# Tuning a minibinder against an LprI-like domain

The target is a lysozyme inhibitor LprI-like N-terminal domain-containing protein, and the starting design is a helical minibinder of 68 residues.

Target sequence: MINRMRPVENELNSYTYENTRYCAEFLGYREKLHQKWDEELTKIYRLLMSKYSDSQKKSLKSEEIAWIKKRQKAIDKISSEMNGCLGGVVIENTEIDTIKSRAIELARRYDGL

Starting design: SILKKLDKKFEGMDPGDDFDEMEELVEELMKENGDDDDLNDILKQVLKVLKDFKDFKEFEKKKKAKKQ

A model of the two together, with the target as the first chain:
């Protein structure tokens, strides 16, 4: 599952280095990569929910709510102090890294079923 | 704040400018700010972004040379 993201990540990162000249264009590619990782996280979350017991489902849902709140707190700190394009890219990179780390962790749990 | 100053400094720079000085500043701020993990995480992301723009500048140089 996470391995299929390697070509997508390589392609979008390649556009960053080959075709992006300005911060706004770079930000656009980061936003697209962010969306793709969010989709991947959603997929692995649903896969776990499809296999988990009722107790495991409840625990994972509670965990994801806490994870969402922690992520939002980090983003709010950045947005409160950085309002330009650099801040936008920093926010998107933070989102991407956080979602990617979470998706990899959940994928490991799924593989261990 | 430090982040606001970095944001302002970046806005004053063109994509063609040399970001090495700004990268060094961010690295020094990370060393001086060793016990605020939240700020250091943000500074790490700032550094990543600056390196990405540096790589973009090198790519544009190669692209122009190739077209000529």
């Amino acid at each position: 599952m996470i391995n299929r993201m390697r070509p997508v990540e390589n392609e979008l990162n390649s556009y960053t280095y080959e075709n992006t000249r300005y911060c706004a264009e770079f930000l656009g590619y980061r936003e697209k990569l962010h969306q793709k990782w969010d989709e991947e996280l959603t997929k692995i979350y649903r896969l776990l929910m499809s296999k988990y017991s009722d107790s495991q489902k409840k625990s994972l849902k509670s965990e994801e709510i806490a994870w969402i709140k922690k992520r939002q707190k980090a983003i709010d700190k950045i947005s409160s102090e950085m309002n330009g394009c650099l801040g936008g890219v920093v926010i998107e990179n933070t989102e991407i890294d956080t979602i990617k780390s979470r998706a990899i962790e959940l994928a490991r749990r799924y593989d261990g079923l | 704040s430090i982040l606001k100053k970095l944001d302002k400094k970046f806005e004053g720079m063109d994509p063609g400018d040399d970001f090495d000085e700004m990268e060094e500043l961010v690295e020094e701020l990370m060393k001086e700010n060793g016990d605020d993990d939240d700020l250091n995480d943000i500074l790490k992301q700032v550094l990543k972004v600056l390196k990405d723009f540096k790589d973009f500048k090198e790519f544009e140089k190669k692209k122009k040379a190739k077209k000529q």

The binder lays its first and third helices against the target. On the first, Leu3 and Asp7 meet the target's loop around Met82, and Phe10 rests on its Cys23 and Leu86. On the third, Val49 covers the target's Leu86, Val89 and Val90, Phe53 meets its Tyr22, Cys23 and Phe26, and Gln45 and Lys48 reach its Asp97.

All structures and binding outcomes here are computer predictions, not measurements. Each mutant is built from the best design so far and compared with it, and mutations are always in the binder.

## Asp36→Glu and Asp52→Pro

Asp36 sits in a loop with no steady target contact, while Asp52, in the third helix, leans on the target's Phe26. Is this mutant predicted to bind better?

No, far worse. Glu36 stays clear of the target, and Pro52 leaves Phe26 and only grazes Thr16. Proline disrupts helices, making it the likelier culprit, though the mutations are not tested separately.

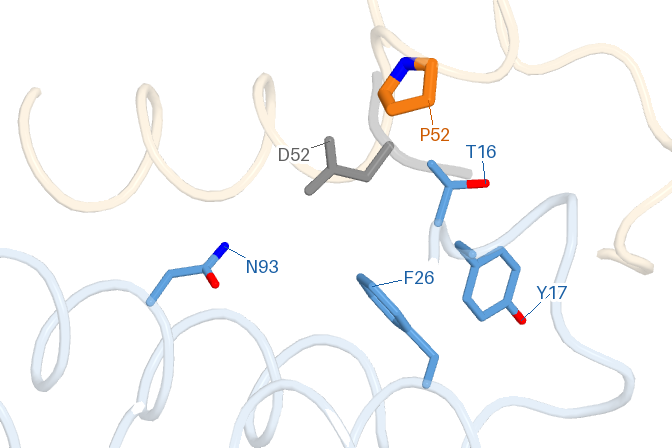
Asp52→Pro with the target's Thr16, Tyr17, Phe26 and Asn93, showing the old side chain in gray, the new in orange and target residues in blue. These views use one predicted model apiece and draw its polar contacts as dashes; some don't hold up in repeat predictions, and the text doesn't count them.

## Lys4→Glu and Phe59→Met

Lys4, in the first helix, brushes the target's Glu81, and Phe59, in the third, has no lasting target contact. Should we expect a looser hold?

Yes, much looser, and the binder cannot be placed reliably. Glu4 may repel Glu81, or losing Phe59 may unsettle the binder's fold.

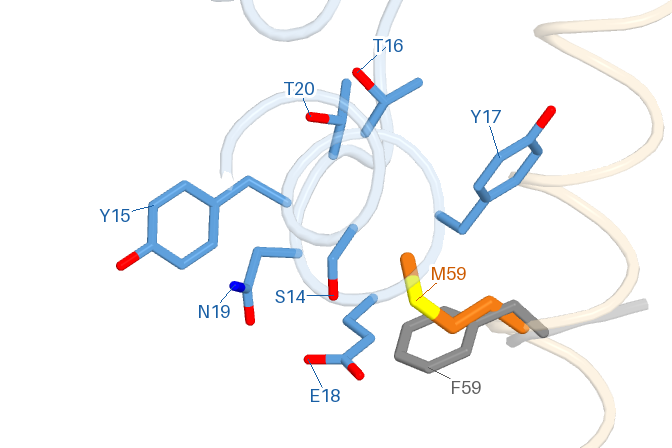
Phe59→Met, overlaid on the earlier pose, with target residues Ser14 through Thr20.

## Lys4→Asn and Asp7→Asn

Lys4 skims the target's Glu81, while Asp7 touches its Met82 and hydrogen-bonds to the backbone of Asn83 and Gly84. Is modelled binding going to be worse?

Yes, far worse. Asn4 still skims Glu81. Asn7 keeps the Asn83 bond and meets Leu86, but loses Gly84. A neutral amide may hold this loop less well than a carboxylate, although Asn4 could share the blame.

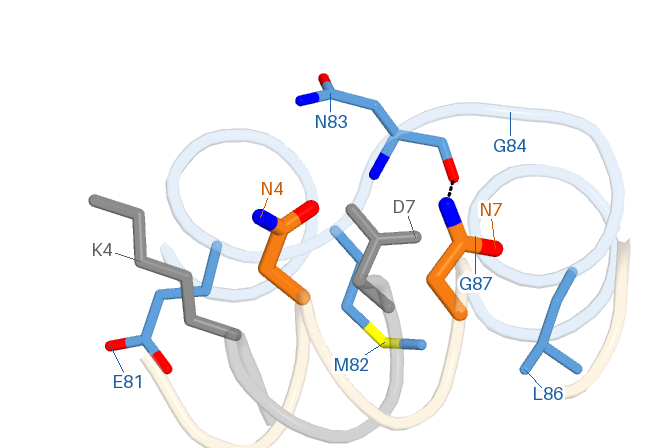
Asp7→Asn and Lys4→Asn with the target's Glu81 through Gly84, Leu86 and Gly87.

## Leu3→His and Glu11→Thr

In the first helix, Leu3 lies against the target's Glu81 and Met82, and Glu11 grazes its Gly84 and Cys85. Does this pair make a better predicted binder?

No, a much worse one, with no dependable pose. Polar histidine may be a poor partner for methionine, but either mutation could be responsible.

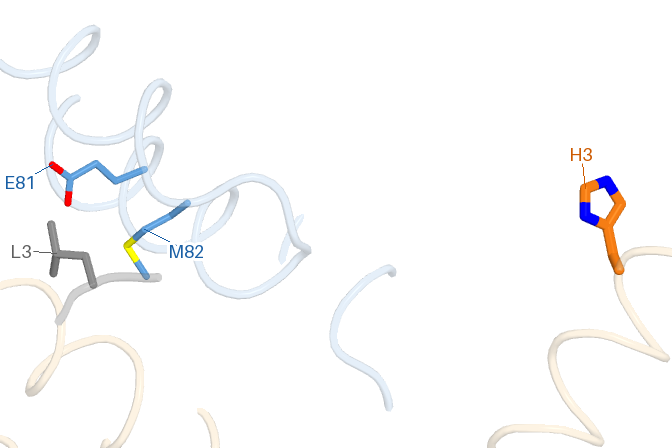
Leu3→His, overlaid on the earlier pose, with the target's Glu81 and Met82.

## Phe10→Tyr and Glu60→Val

Phe10 rests on the target's Cys23 and Leu86, while Glu60, late in the third helix, has no steady partner. How does this mutant stack up in predicted binding?

Roughly level. Tyr10 keeps both contacts, Val60 meets the target's Tyr22, and the binder's Phe53 adds Leu86 and Val89. Keeping an aromatic ring probably preserves the fit, but the extra contacts bring no clear gain, so both mutations are dropped.

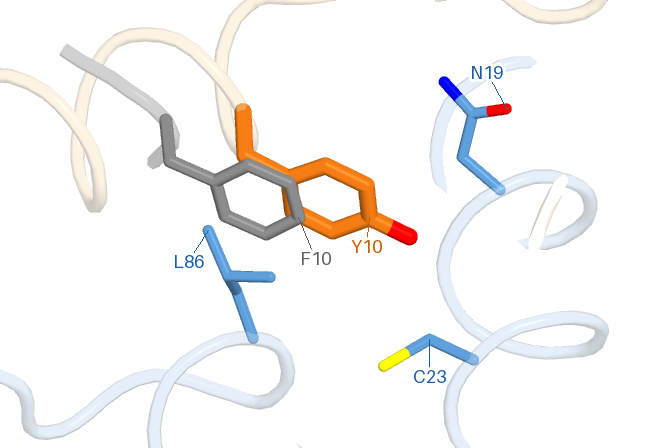
Phe10→Tyr with the target's Asn19, Cys23 and Leu86.

## Asp52→Gln

Asp52 leans on the target's Phe26 without making a hydrogen bond there. Is glutamine predicted to bind better?

Yes, better. Gln52 keeps Phe26 and adds a hydrogen bond to the target's Asn93, probably thanks to its longer reach. This becomes the best design so far.

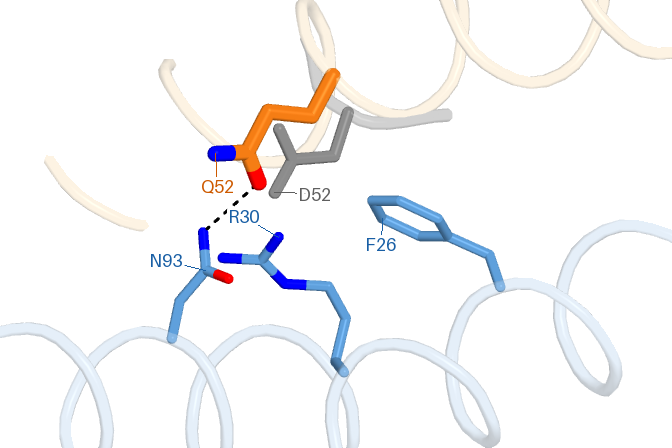
Asp52→Gln, with the old binder overlaid on the new pose, beside the target's Phe26, Arg30 and Asn93.

## Asp14→Asn and Gln45→Leu

Asp14, in a loop, touches the target's Tyr15. Gln45, in the third helix, now hydrogen-bonds to its Asn93 and Asp97. Will the modelled grip loosen?

Yes, greatly. Asn14 keeps Tyr15, but Leu45 trades both bonds for contact with Val90, and the binder's Phe56 and Glu60 leave the target's Tyr22. Losing those bonds is the likelier cause, though it is not isolated.

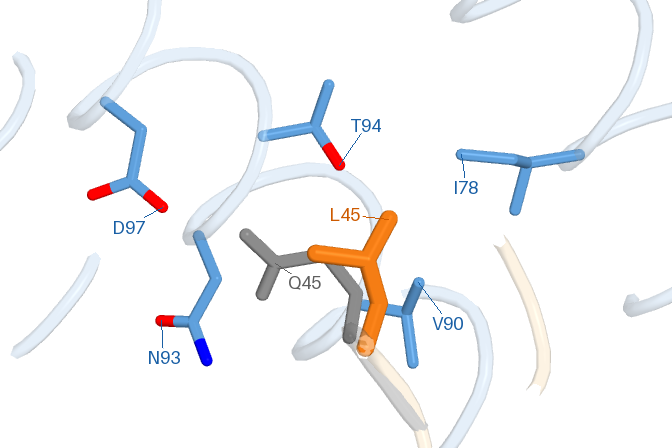
Gln45→Leu with the target's Ile78, Val90, Asn93, Thr94 and Asp97.

## Asp7→Met and Glu60→Ile

Asp7 now bonds to the target's backbone at Asn83, Gly84 and Gly87. Glu60 touches its Tyr22, close to the like-charged Glu25. Is this mutant expected to bind worse?

Yes, far worse. Met7 touches Met82 and Asn83 without the bonds, Ile60 stays on Tyr22, and the binder's Phe56 leaves that ring. Any relief from charge repulsion seems too small to compensate.

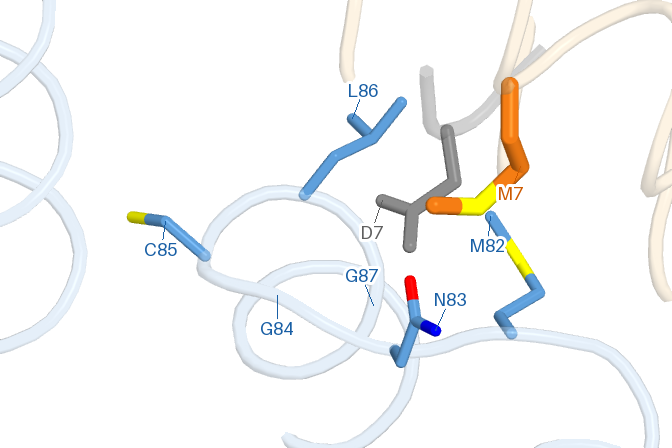
Asp7→Met with target residues Met82 through Gly87.

## Asp7→Met

Here Asp7, with its bonds to the target's backbone, is replaced alone. Does that make a better binder in the prediction?

No, a much worse one. Met7 lies against the target's Met82 and Leu86, and the binder's Gln45 loses its bond to Asn93. This mutation is enough by itself, probably because greasy contact cannot replace a carboxylate accepting hydrogen bonds from backbone NH groups.

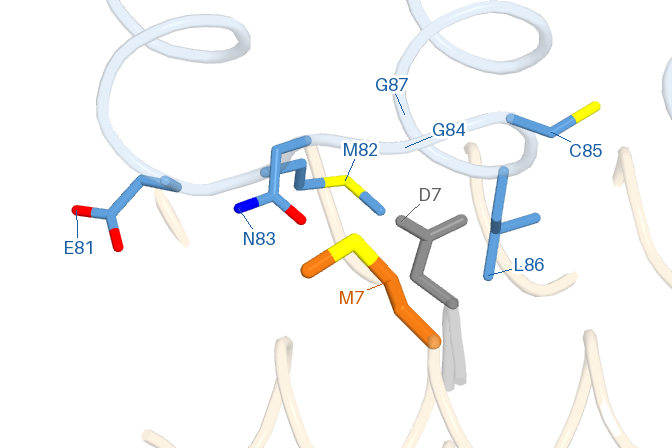
Asp7→Met with target residues Glu81 through Gly87.

## Gly16→Leu

Gly16 lies in the loop after the first helix, with no steady target contact. Where does leucine leave predicted binding?

Far behind. Leu16 reaches the target's Tyr22, but the pose shifts. Despite some new contacts, the binder's Asp7 loses Gly84, Phe10 loses Cys23 and Pro15 loses Tyr15. The loop may need glycine's flexibility or small size.

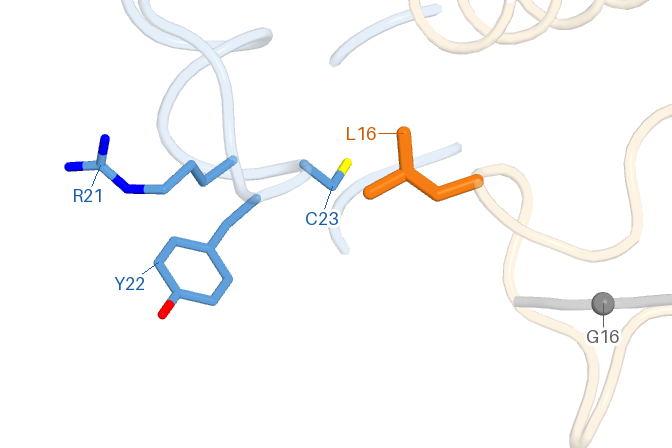
Gly16→Leu, with the old binder overlaid on the new pose, beside the target's Arg21, Tyr22 and Cys23.

## Asp7→Met and Asp38→Glu

Asp7 grips the target's loop backbone, and Asp38, early in the third helix, brushes its Lys77. Is the pair modelled to bind better?

No, far worse, and no reliable pose emerges. Met7 is already damaging alone, and a longer acid near Lys77 does not rescue it.

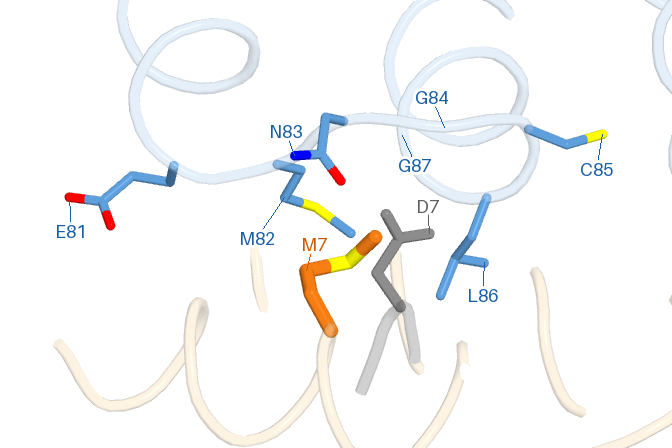
Asp7→Met with the target's stretch from Glu81 to Gly87.

## Lys61→Arg

Lys61, late in the third helix, just reaches the target's Tyr22. Is the target expected to be held less tightly?

No, about as tightly. Arg61 makes the same glancing contact, so this edge position seems indifferent to which positive side chain it carries. Lysine stays.

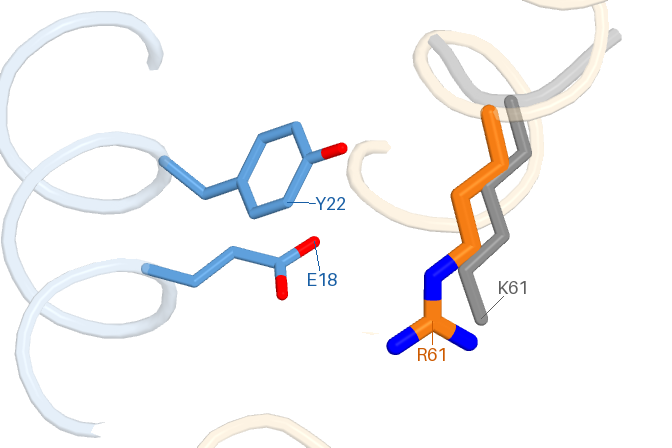
Lys61→Arg with the target's Glu18 and Tyr22.

## Leu3→Arg

Leu3 nestles against the target's Glu81 and Met82. Is the arginine mutant predicted to bind worse?

Yes, far worse, and its placement is uncertain. Arginine could in principle pair with Glu81, but together with the histidine mutant, this suggests that nonpolar contact with Met82 matters more.

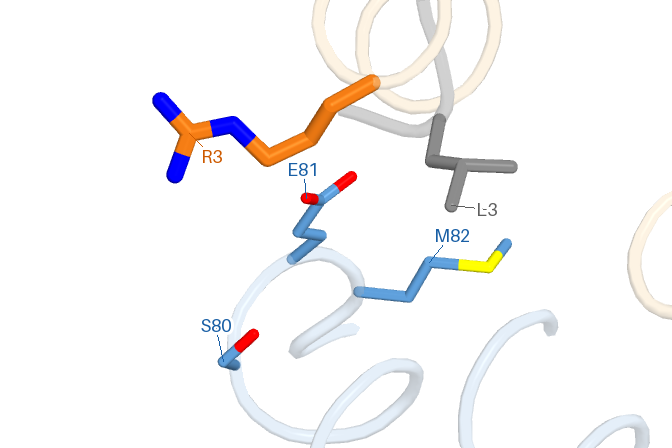
Leu3→Arg, overlaid on the earlier pose, with the target's Ser80, Glu81 and Met82.

## Val49→Leu

Val49 sits mid-interface against the target's Leu86, Val89, Val90 and Asn93. Does leucine make a better modelled binder?

No, a far worse one, without a trustworthy pose. Both side chains are hydrophobic, so the likely problem is leucine's size and shape in a snug site.

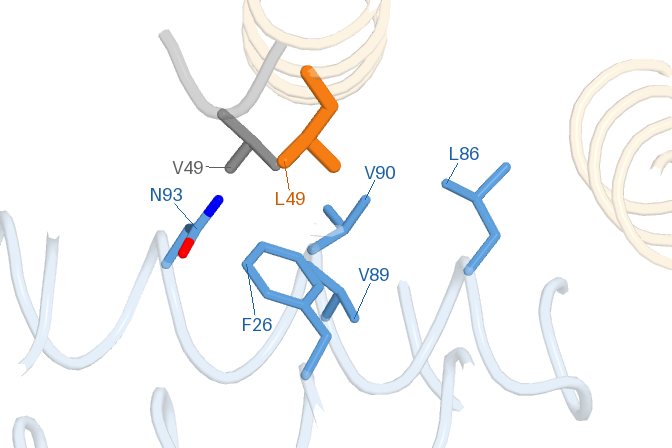
Val49→Leu with the target's Phe26, Leu86, Val89, Val90 and Asn93.

## Asp7→Arg

Asp7 touches the target's Met82 and bonds to the backbone just beyond it. How does arginine compare in predicted binding?

Far behind, with no convincing pose. Long, positive and a hydrogen-bond donor, arginine probably cannot fill the role of a short acceptor.

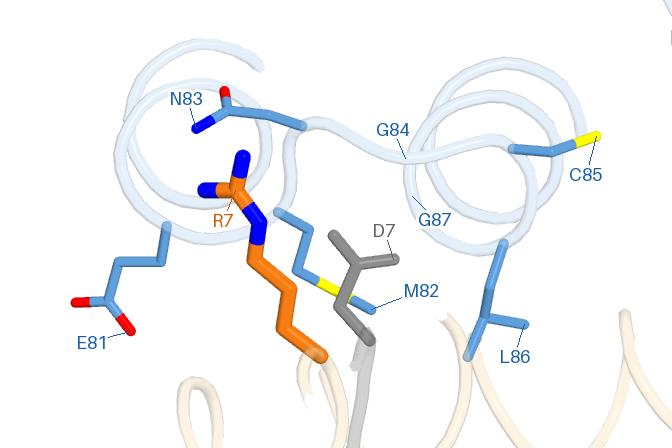
Asp7→Arg, overlaid on the earlier pose, with target residues Glu81 through Gly87.

## Leu50→Met

Leu50, in the third helix, makes only light contact with the target's Leu86. Is methionine expected to bind better?

No, worse. Met50 touches Leu86 just as lightly. The binder's Glu11 gains a bond to the Cys85 backbone, while Pro15 leaves Tyr15 and Phe56 leaves Tyr22. The contacts at position 50 itself do not explain the drop.

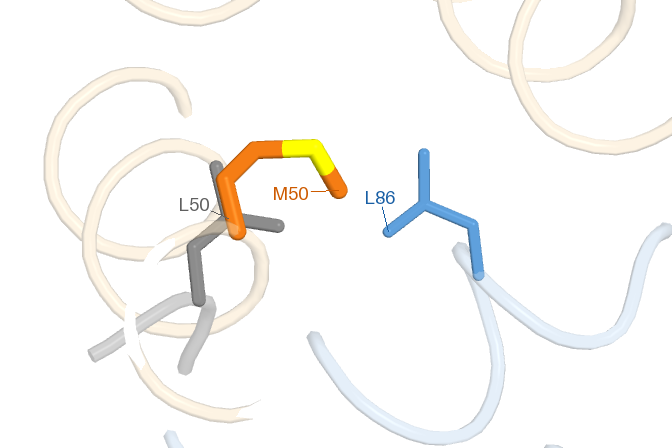
Leu50→Met with the target's Leu86.

## Gln52→Glu and Phe53→Leu

Gln52 touches the target's Phe26 and bonds to its Asn93, while Phe53 meets its Tyr22, Cys23 and Phe26. Will the predicted hold weaken?

No, it tightens. Glu52 keeps both partners and adds a salt bridge to the target's Arg30. Leu53 gives up Tyr22 but retains Cys23 and Phe26, and the binder's Glu11 bonds to the Cys85 backbone.

The salt bridge is an appealing explanation, since glutamate combines glutamine's reach with the charge of the shorter aspartate. Leu53 may contribute too, and both mutations are carried forward.

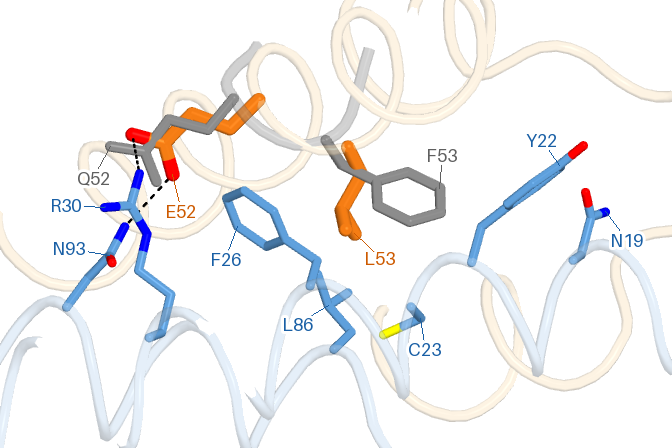
Gln52→Glu and Phe53→Leu with the target's Asn19, Tyr22, Cys23, Phe26, Arg30, Leu86 and Asn93.

## Ser1→Ala

Ser1, at the binder's tip, hydrogen-bonds to the target's Glu81. Is alanine going to bind worse in the prediction?

Yes, worse. Ala1 still bonds to Glu81 through its backbone, but serine's hydroxyl apparently offers something more. Serine stays.

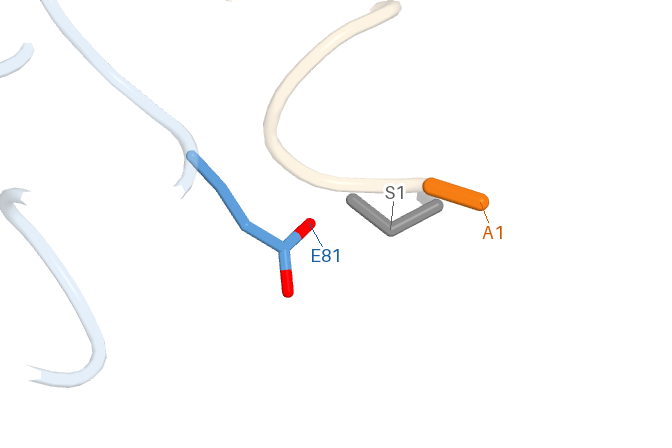
Ser1→Ala with the target's Glu81.

## What this target wants

The best design overall differs from the start by Asp52→Glu and Phe53→Leu. It is predicted to bind far better, with a confidently modelled interface.

Final design: SILKKLDKKFEGMDPGDDFDEMEELVEELMKENGDDDDLNDILKQVLKVLKELKDFKEFEKKKKAKKQ

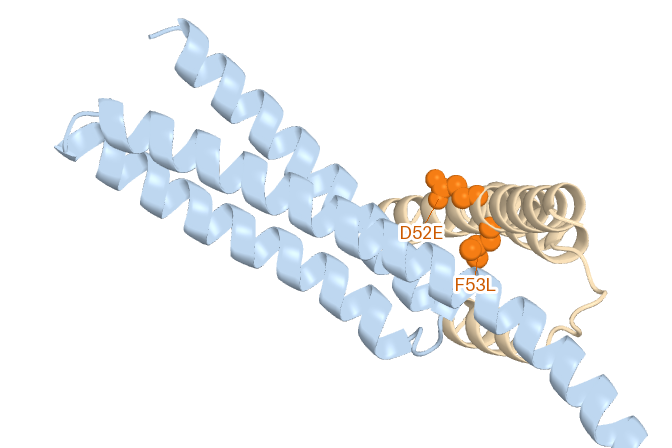
The final complex, with the target in pale blue, the binder in pale orange and side chains that differ from the start as orange spheres.

At the binder's first helix, the predictions favor serine at position 1 for the target's Glu81, leucine at 3 for Met82, and aspartate at 7 for the loop backbone. An aromatic ring at 10 covers the target's Cys23 and Leu86.

On the third helix, they favor compact valine at 49 against the target's hydrophobic patch, with leucine behind it at 50. Polar side chains flank it: Gln45 bonds to the target's Asn93 and Asp97, Lys48 pairs with Asp97, and a long acid at 52 reaches Arg30 and Asn93. Alongside Glu52, leucine serves at 53, while Phe56 covers the target's Tyr22 and Phe26.

The predictions argue against arginine at 3, replacing Asp7, and extra bulk at 16 or 49. Less certainly, since they come only in pairs, they discourage leucine at 45 and proline at 52. Above all, they disfavor trading a well-placed hydrogen bond for extra hydrophobic contact.